A phenylalanine in a loop of the target is the landmark of this binding site, with side chains from both ends of the binder gathered around it. The target is the specificity subunit S of a type I restriction-modification system from Methanosarcina horonobensis, and the binder is a helical miniprotein of 93 residues. All structures and binding effects described here, however plausible, come from computation and have not been measured.

Target sequence: MGEIPEGWGVKSISELADFVKGFSYKGSEKFTEPPSKVFVTLNNVYEGGGFKPEYAWIQSDRTKERHLVREGDLIILNTEQTKDRRLLGFPAIVYFPHNYRDETGVFSHHITKVTPFDDRYKNYLHFHLYFTQIETLSFYRIILAQSFGDWM

Starting binder: SALEEIGDIGGDLLKSLDNFLNRADRAAASGEESEKIIKAYEELEKKYKKNLKKLEKLLKKVKDKKSKKEAEKFIEYIKKVFEMAKKRVEEHF

Here is the predicted structure of the unmutated complex.
């Protein structure tokens, strides 16, 4: 039987996904043109959510597996609310330029990658993160119940 | 109840808006032709206008002041998300 999260914010959703911060890069590693890897930065997330295709590029021998990102990954732009680890930033689904769709990229430390423990959680997590700006919890609960029902 | 109906209609509309925004952002990234996105936006706009009228009518039926303020904020957020969709079309087409 699946578990329905009852809480709001990052702490309550940490049971559904892994949250990984991106790469702390040097300015000399960032470029405006290929052939480097696609570099997902704060410029790739619209205010309010969604992916903006204003690409940067990165070349670095310091990146590790955890710094990699792929087409279709769920990300969040960090908002500097570090003490309680709640994520109040804007979510996006990563879209690469056509020629890079099957490649890996790197995401910057301004970005958190959200990897659901179960694929069934991805749409819920995206919807939840997208709509954390709704100031009224009662409508948020109604929307969740009708959009996702019981996951049990 | 009027609040439950507001939640149902608004939630469905937000889901449609989310689907459109993701499709538009993918199209902008891939260089997909504008005509398909413009047509999808026109369908979304029709649904938005129709459902917004329903939401405003239902809002008048909400008597509890606290609940009415919550519903007003919810509807205002939906309007903001629609403006995001409109801006995507204007910016990329």
């Amino acid at each position: 039987m699946g578990e329905i999260p009852e809480g709001w914010g990052v702490k309550s959703i940490s049971e559904l996904a892994d949250f990984v911060k991106g790469f702390s890069y040097k300015g000399s590693e960032k470029f405006t043109e290929p052939p480097s890897k696609v570099f997902v930065t704060l410029n790739n997330v619209y205010e309010g959510g969604g992916f903006k295709p204003e690409y940067a590029w990165i070349q670095s021998d310091r990146t590790k597996e955890r710094h990699l990102v792929r087409e279709g990954d769920l990300i969040i732009l960090n908002t500097e609310q570090t003490k309680d680890r709640r994520l109040l930033g804007f979510p996006a689904i990563v879209y690469f330029p056509h020629n890079y769709r099957d490649e890996t990229g790197v995401f910057s430390h301004h970005i958190t990658k959200v990897t659901p423990f179960d694929d069934r959680y991805k749409n819920y997590l995206h919807f939840h993160l997208y709509f954390t700006q709704i100031e009224t919890l009662s409508f948020y609960r109604i929307i969740l119940a009708q959009s996702f029902g019981d996951w049990m | 109840s009027a609040l439950e109906e507001i939640g149902d209609i608004g939630g469905d509309l937000l889901k449609s808006l989310d689907n459109f925004l993701n499709r538009a952002d993918r199209a902008a990234a891939s260089g997909e032709e504008s005509e398909k996105i413009i047509k999808a936006y026109e369908e979304l706009e029709k649904k938005y206008k129709k459902n917004l009228k329903k939401l405003e009518k239902l809002l008048k039926k909400v008597k509890d002041k606290k609940s009415k303020k919550e519903a007003e904020k919810f509807i205002e957020y939906i309007k903001k998300v629609f403006e995001m969709a409109k801006k995507r079309v204007e910016e990329h087409f």

The landmark, Phe139, meets the binder's Leu3 and Ile6 in helix 1 and Ala71 and Phe74 in helix 3. Further along, helix 1 reaches the target's Phe51 and Tyr95, and helix 3 its Tyr46. Each step mutates the incumbent, the best design so far, and is compared with it. Mutated positions always belong to the binder, and the residues they contact to the target.

## Step 1: Glu4Pro/Asp25Tyr/Glu70Asp

Glu4 has no stable partner, Asp25 hydrogen-bonds to the Phe51 backbone and lies against Tyr95, and Glu70 touches Thr136 and hydrogen-bonds to Ser138. Predicted binding is greatly reduced, and no reliable binding mode remains. Proline may disturb helix 1, or either hydrogen bond may be lost.

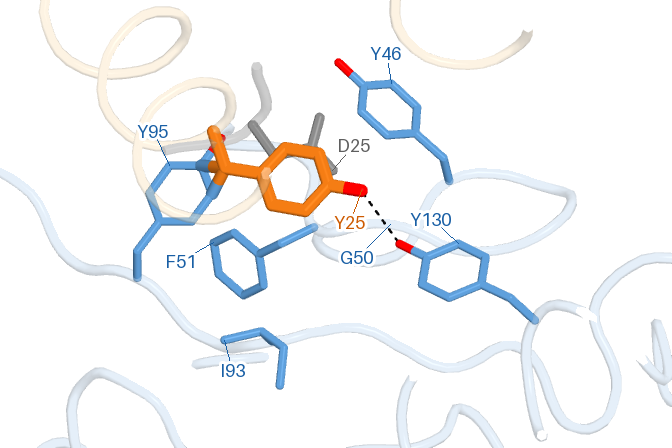
Asp25Tyr near the target's Phe51 and Tyr95, with the old side chain gray, the new one orange and target residues blue. The close-ups each come from a single predicted structure, whose polar contacts are dashed; the text counts only contacts that most of the models share.

## Step 2: Gly7Arg/Glu70Leu/Phe74Tyr

Gly7 grazes Phe139, Ile142 and Gln146, Glu70 bonds to Ser138, and Phe74 rests on Phe139 and Ile143. The combination is predicted to be strongly deleterious, leaving the binder without a clear placement. It brings a charge and a hydroxyl to a hydrophobic patch and removes a hydrogen-bonding group, any of which could be responsible.

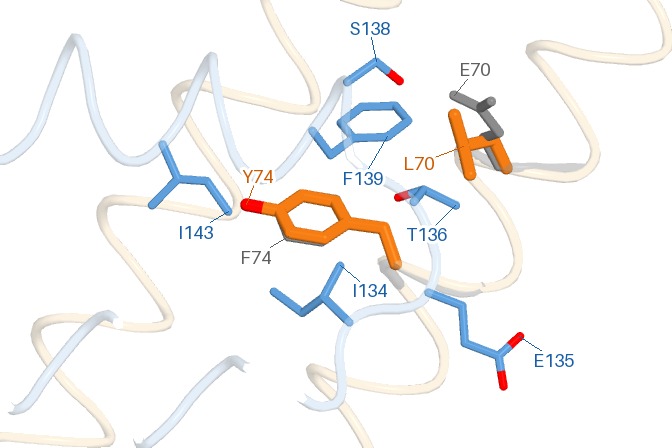
Glu70Leu and Phe74Tyr, overlaid on the incumbent's pose, near the target's Ser138, Phe139 and Ile143.

## Step 3: Lys15Phe

Lys15, in helix 1, only brushes Ser147. With phenylalanine the modelled interaction gets stronger, and this variant becomes the incumbent. The ring packs against Phe127, Ile143, Ser147 and Phe148, probably covering nonpolar surface that the flexible, charged lysine left unused. The binder's Glu70 and Lys73 also shift from Thr136 to Leu137.

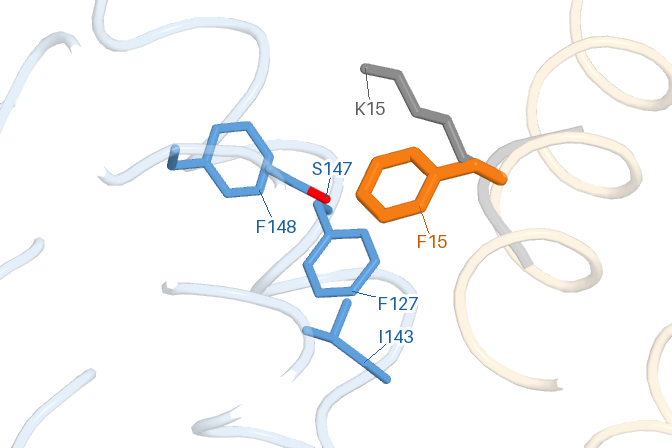
Lys15Phe among the target's Phe127, Ile143, Ser147 and Phe148.

## Step 4: Ala29Phe/Lys73Glu

Ala29 sits against Tyr95 and Lys73 against Leu137. The modelled interface deteriorates sharply, and no dependable pose emerges. A ring may not fit where a methyl group did, or the reversed charge may be repelled by the target's Glu135.

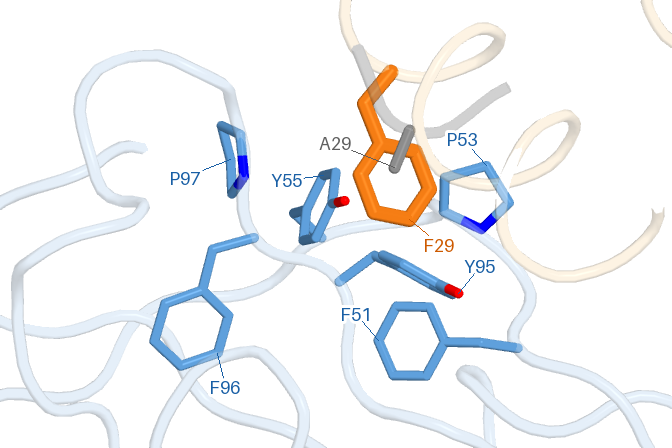
Ala29Phe near the target's Tyr95, Phe96 and Pro97.

## Step 5: Asp25Glu/Met84Lys

Asp25 bonds to the Phe51 backbone, while Met84, in helix 3, lies on Gly48 and Tyr130. Predicted binding is severely reduced, with no trustworthy pose. The longer acid may overshoot its partner, and lysine puts a charge into a previously nonpolar contact.

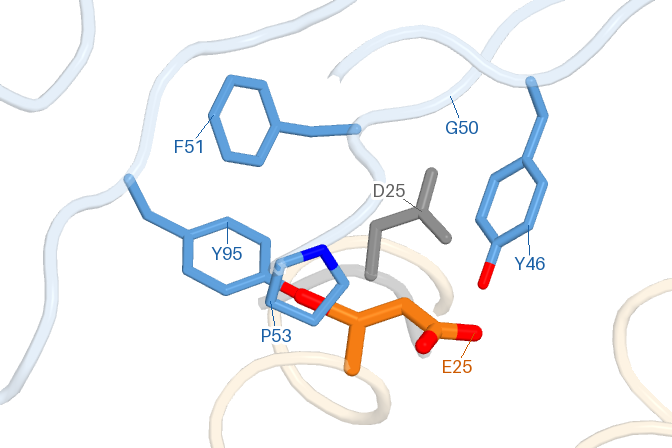
Asp25Glu beside the target's Gly50, Phe51 and Tyr95.

## Step 6: Phe15Ala/His92Thr

Phe15 occupies the patch around Phe127, and His92, near the C-terminus, hydrogen-bonds to Tyr46 and touches Pro53. The modelled interaction gets much weaker. Ala15 holds no lasting contact and Thr92 scarcely reaches Tyr46, so both side chains appear too short. A new salt bridge from the binder's Lys73 to Glu135 does not compensate.

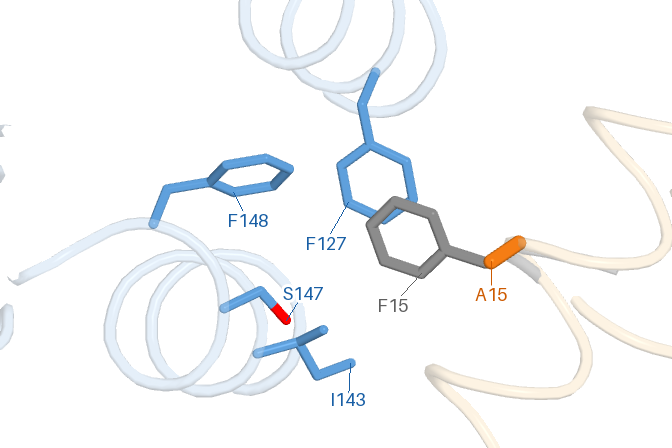
Phe15Ala facing the target's Phe127, Ile143, Ser147 and Phe148.

## Step 7: Leu14Ala

Leu14, in helix 1, packs against Phe131. Its truncation is predicted to be deleterious. Alanine still touches Phe131, but the binder's Phe15 loses Phe127, Ile143 and Phe148, which suggests that leucine helps seat the helix so that its neighbor can engage.

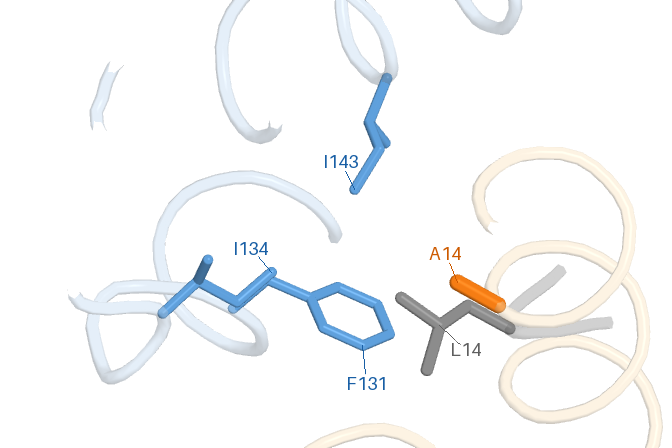
Leu14Ala near the target's Phe131, Ile134 and Ile143.

## Step 8: Asp8Trp/Phe15Val/Tyr77Phe

Asp8 hydrogen-bonds to Gln146, and Phe15 covers the Phe127 patch. Tyr77 lies on Phe131, Gln133 and Ile134 and bonds to the Tyr130 backbone. Predicted binding is reduced. Trp8 gains packing on Ile142 and Gln146, but Val15 merely skims Ser147, and Phe77 keeps the packing without the hydrogen bond. These losses probably outweigh the gain.

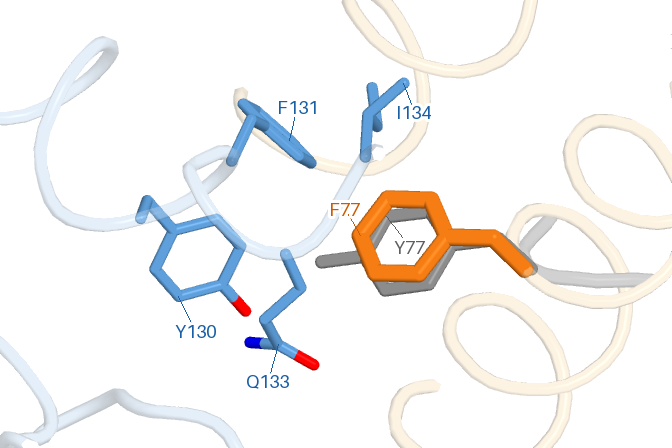
Tyr77Phe against the target's Tyr130, Phe131, Gln133 and Ile134.

## Step 9: Gly7Ala/Ser30Ala

Gly7 has glancing contact with Phe139 and Ile143, as does Ser30 with His98 and Arg101. The modelled interface improves, and both mutations are carried forward. Ala7 packs on Phe139 and Ile142, while Ala30 remains peripheral. The added methyl at position 7 is a plausible cause, but both changes also favor helix formation, and neither is tested alone.

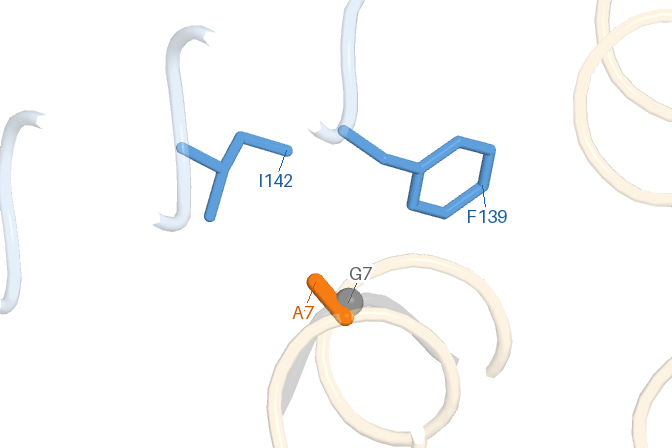
Gly7Ala beside the target's Phe139 and Ile142.

## Step 10: Glu70Ile/Tyr77Ala/Arg88Gln

All three lie in helix 3, where Glu70 bonds to Ser138, Tyr77 to the Tyr130 backbone and Arg88 to the Gly49 backbone. The set is predicted to be highly deleterious, and the binder's position becomes uncertain. Disrupting polar anchors along the helix while removing a ring from Phe131 probably costs too much.

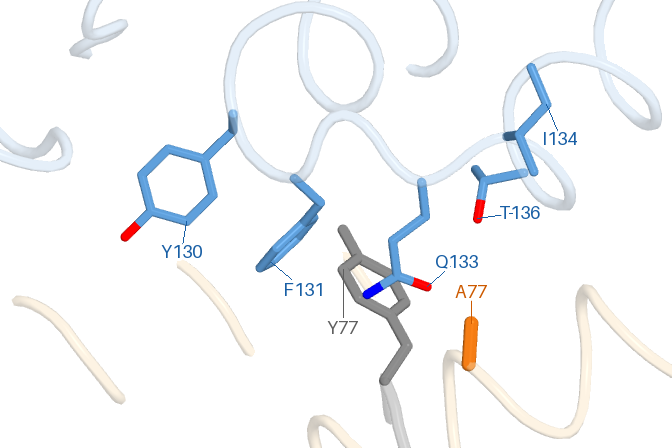
Tyr77Ala near the target's Tyr130, Phe131 and Ile134.

## Step 11: Ala7Leu/Phe15His/Ala30Tyr

Ala7 contacts Phe139 and Ile142, Phe15 contacts Phe127 and Ile143, and Ala30 is marginal. The modelled interaction gets weaker. Leu7 keeps alanine's partners and Tyr30 reaches the target's Glu71 and Arg101, but His15 only grazes Ser147. The smaller, more polar ring may suit the hydrophobic patch poorly, although its effect is not isolated.

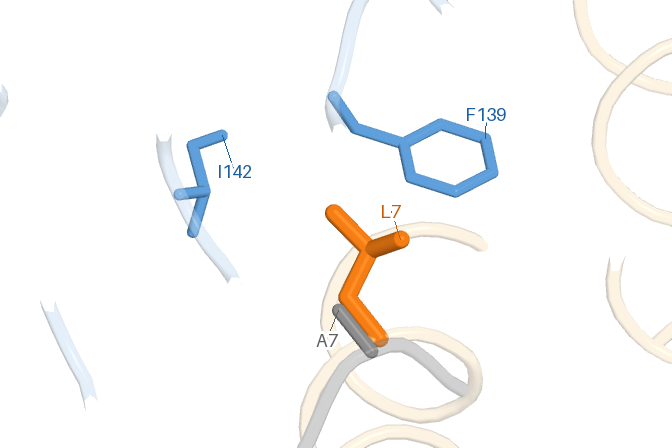
Ala7Leu against the target's Phe139 and Ile142.

## Step 12: Leu14Ile

Leu14 rests on Phe131, and its replacement is an isomer. Predicted binding is drastically reduced, with no convincing complex. No contacts remain to explain this, but isoleucine branches next to the backbone and may crowd a space that leucine fits. Since alanine does less harm, shape seems to matter more than volume.

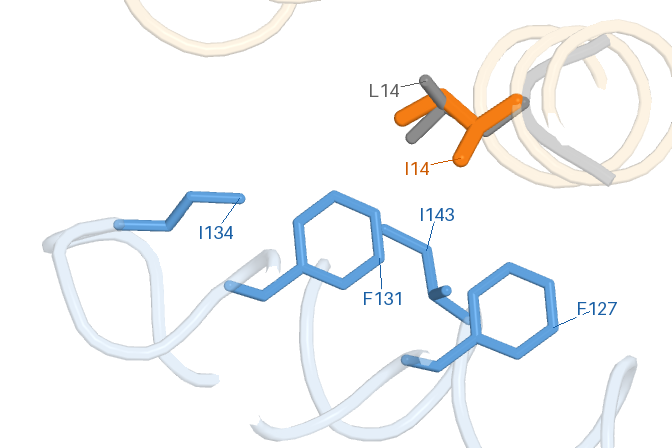
Leu14Ile near the target's Phe127, Phe131 and Ile134.

## Step 13: Ala7Glu

Ala7 presents its methyl group to Phe139 and Ile142. With glutamate the modelled interface deteriorates greatly. Glu7 touches the same residues, so the likely penalty is a carboxylate pressed against nonpolar surface. The binder's Glu70 also loses its hold on Leu137 and the Ser138 backbone.

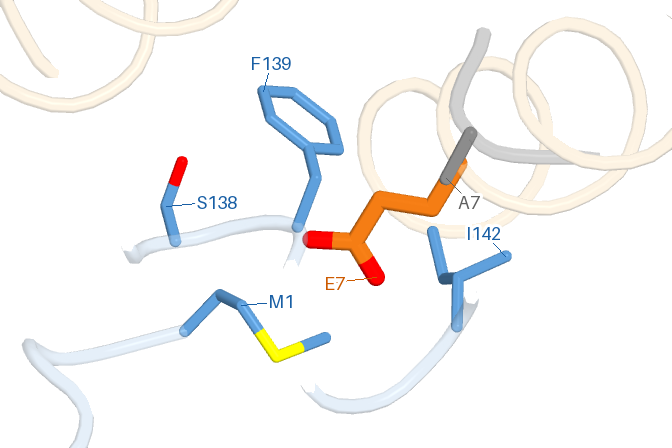
Ala7Glu near the target's Ser138, Phe139 and Ile142.

## Step 14: Met84Tyr/Glu91Pro

Met84 lies on Gly48, and Glu91 lightly touches Tyr46. The pair is predicted to be very deleterious, and no credible pose results. Tyrosine may be too bulky against the glycine loop, or proline may distort the end of helix 3, which carries the binder's His92.

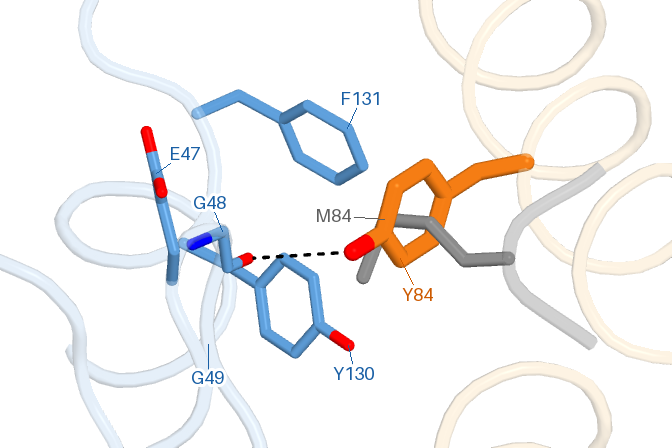
Met84Tyr beside the target's Gly48, Gly49 and Tyr130.

## Step 15: His92Leu

His92 hydrogen-bonds to Tyr46 and packs against Pro53. The modelled interaction gets far weaker, and the binder no longer docks reliably. Leucine has comparable bulk but no polar side-chain atoms, which points to the hydrogen bond, or the flat ring that positions it, as important.

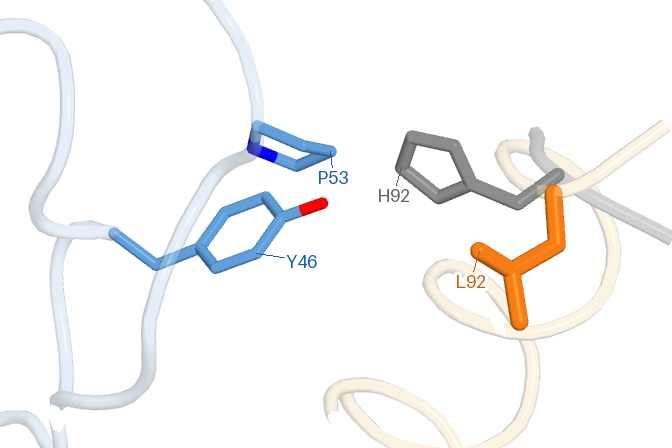
His92Leu, overlaid on the incumbent's pose, by the target's Tyr46 and Pro53.

## Step 16: Asp18Lys/Ala29Gly/Tyr77Ala

Asp18 bonds to His126 and touches Phe131, Ala29 meets Tyr95, and Tyr77 spans Tyr130 to Ile134. Predicted binding is heavily reduced, with no well-defined pose. Tyr77Ala recurs from step 10 and is a natural suspect, but lysine among aromatic rings or a helix-loosening glycine could also be responsible.

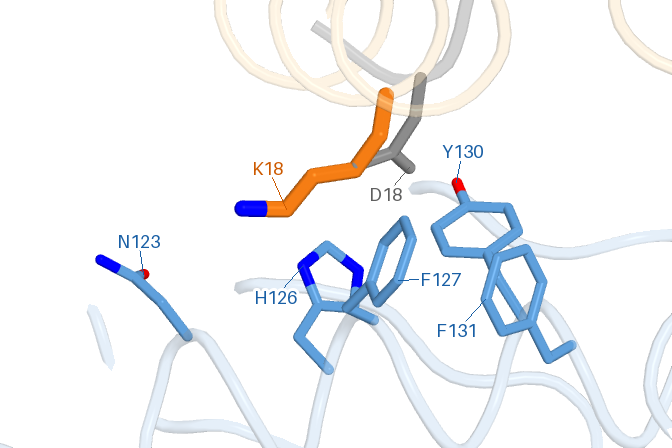
Asp18Lys near the target's His126, Phe127 and Phe131.

## Step 17: Asp8His/Asp18Phe/Val81Tyr

Asp8 and Val81 have no persistent partners in the incumbent, while Asp18 contacts His126 and Phe131. The combination is predicted to be beneficial and becomes the incumbent. His8 hydrogen-bonds to Gln146, and Phe18 packs against His126, Phe127, Tyr130 and Phe131. Tyr81 lies on Gly48, Tyr130 and Phe131, bonding to the backbones of the first two. Covering this aromatic cluster from both helices probably helps, though the individual contributions are unresolved.

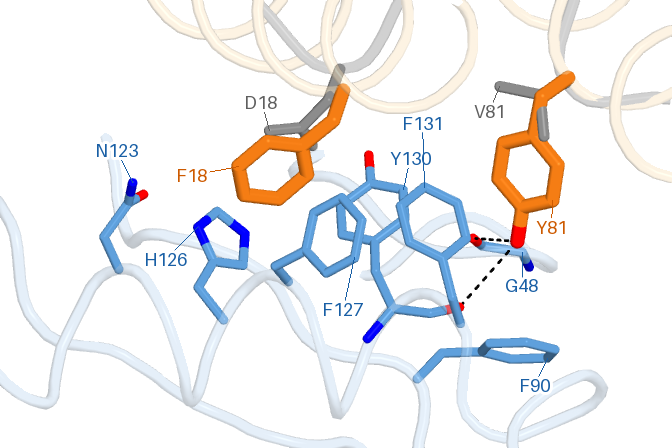
Asp18Phe and Val81Tyr around the target's Gly48, His126, Phe127, Tyr130 and Phe131.

## Step 18: Glu4Lys

Glu4, near the N-terminus, just reaches Ile142. The charge reversal is predicted to be roughly neutral, and the incumbent stays. Lys4 makes the same faint contact, as expected of a position that probably faces solvent.

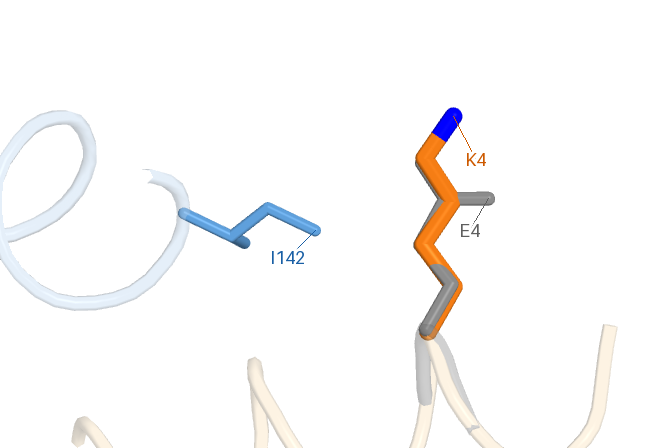
Glu4Lys near the target's Ile142.

## The resulting design

The best design is that of step 17, which carries Gly7Ala/Asp8His/Lys15Phe/Asp18Phe/Ser30Ala/Val81Tyr. Its predicted binding is greatly improved over the start, and its interface is modelled with confidence.

Final binder: SALEEIAHIGGDLLFSLFNFLNRADRAAAAGEESEKIIKAYEELEKKYKKNLKKLEKLLKKVKDKKSKKEAEKFIEYIKKYFEMAKKRVEEHF

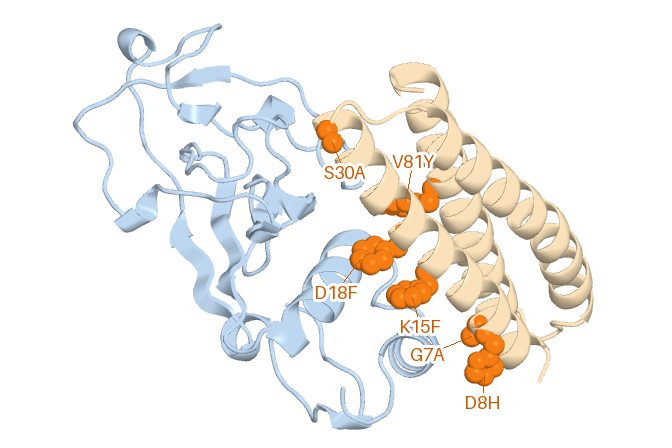
The final complex, with the target pale blue, the binder pale orange and side chains that differ from the start as orange spheres.

The predictions favor a binder that covers the target's aromatic cluster of Phe127, Tyr130, Phe131 and Phe148 with large, mostly nonpolar side chains. Single mutations support phenylalanine at binder position 15 and leucine at 14. Phe18 and Tyr81, introduced together with His8, extend that cover alongside Tyr77. Against the target's Phe139, the favored arrangement is a small nonpolar residue at 7, flanked by Leu3 and Phe74.

Hydrogen bonds secure the margins in the model: the binder's His92 to Tyr46, Asp25 to the Phe51 backbone, Arg88 to the Gly49 backbone, Glu70 to Ser138 and His8 to Gln146. Of these positions, only 92 is tested alone. Keeping the others, along with Ala29 and Met84, is a prudent reading of combined mutations.

The predictions argue against an acid at binder position 7, isoleucine or alanine at 14 and leucine at 92. Less directly, they disfavor small or polar residues at 15, loss of the ring at 77 and proline within the helices. Position 4 appears to accept either charge.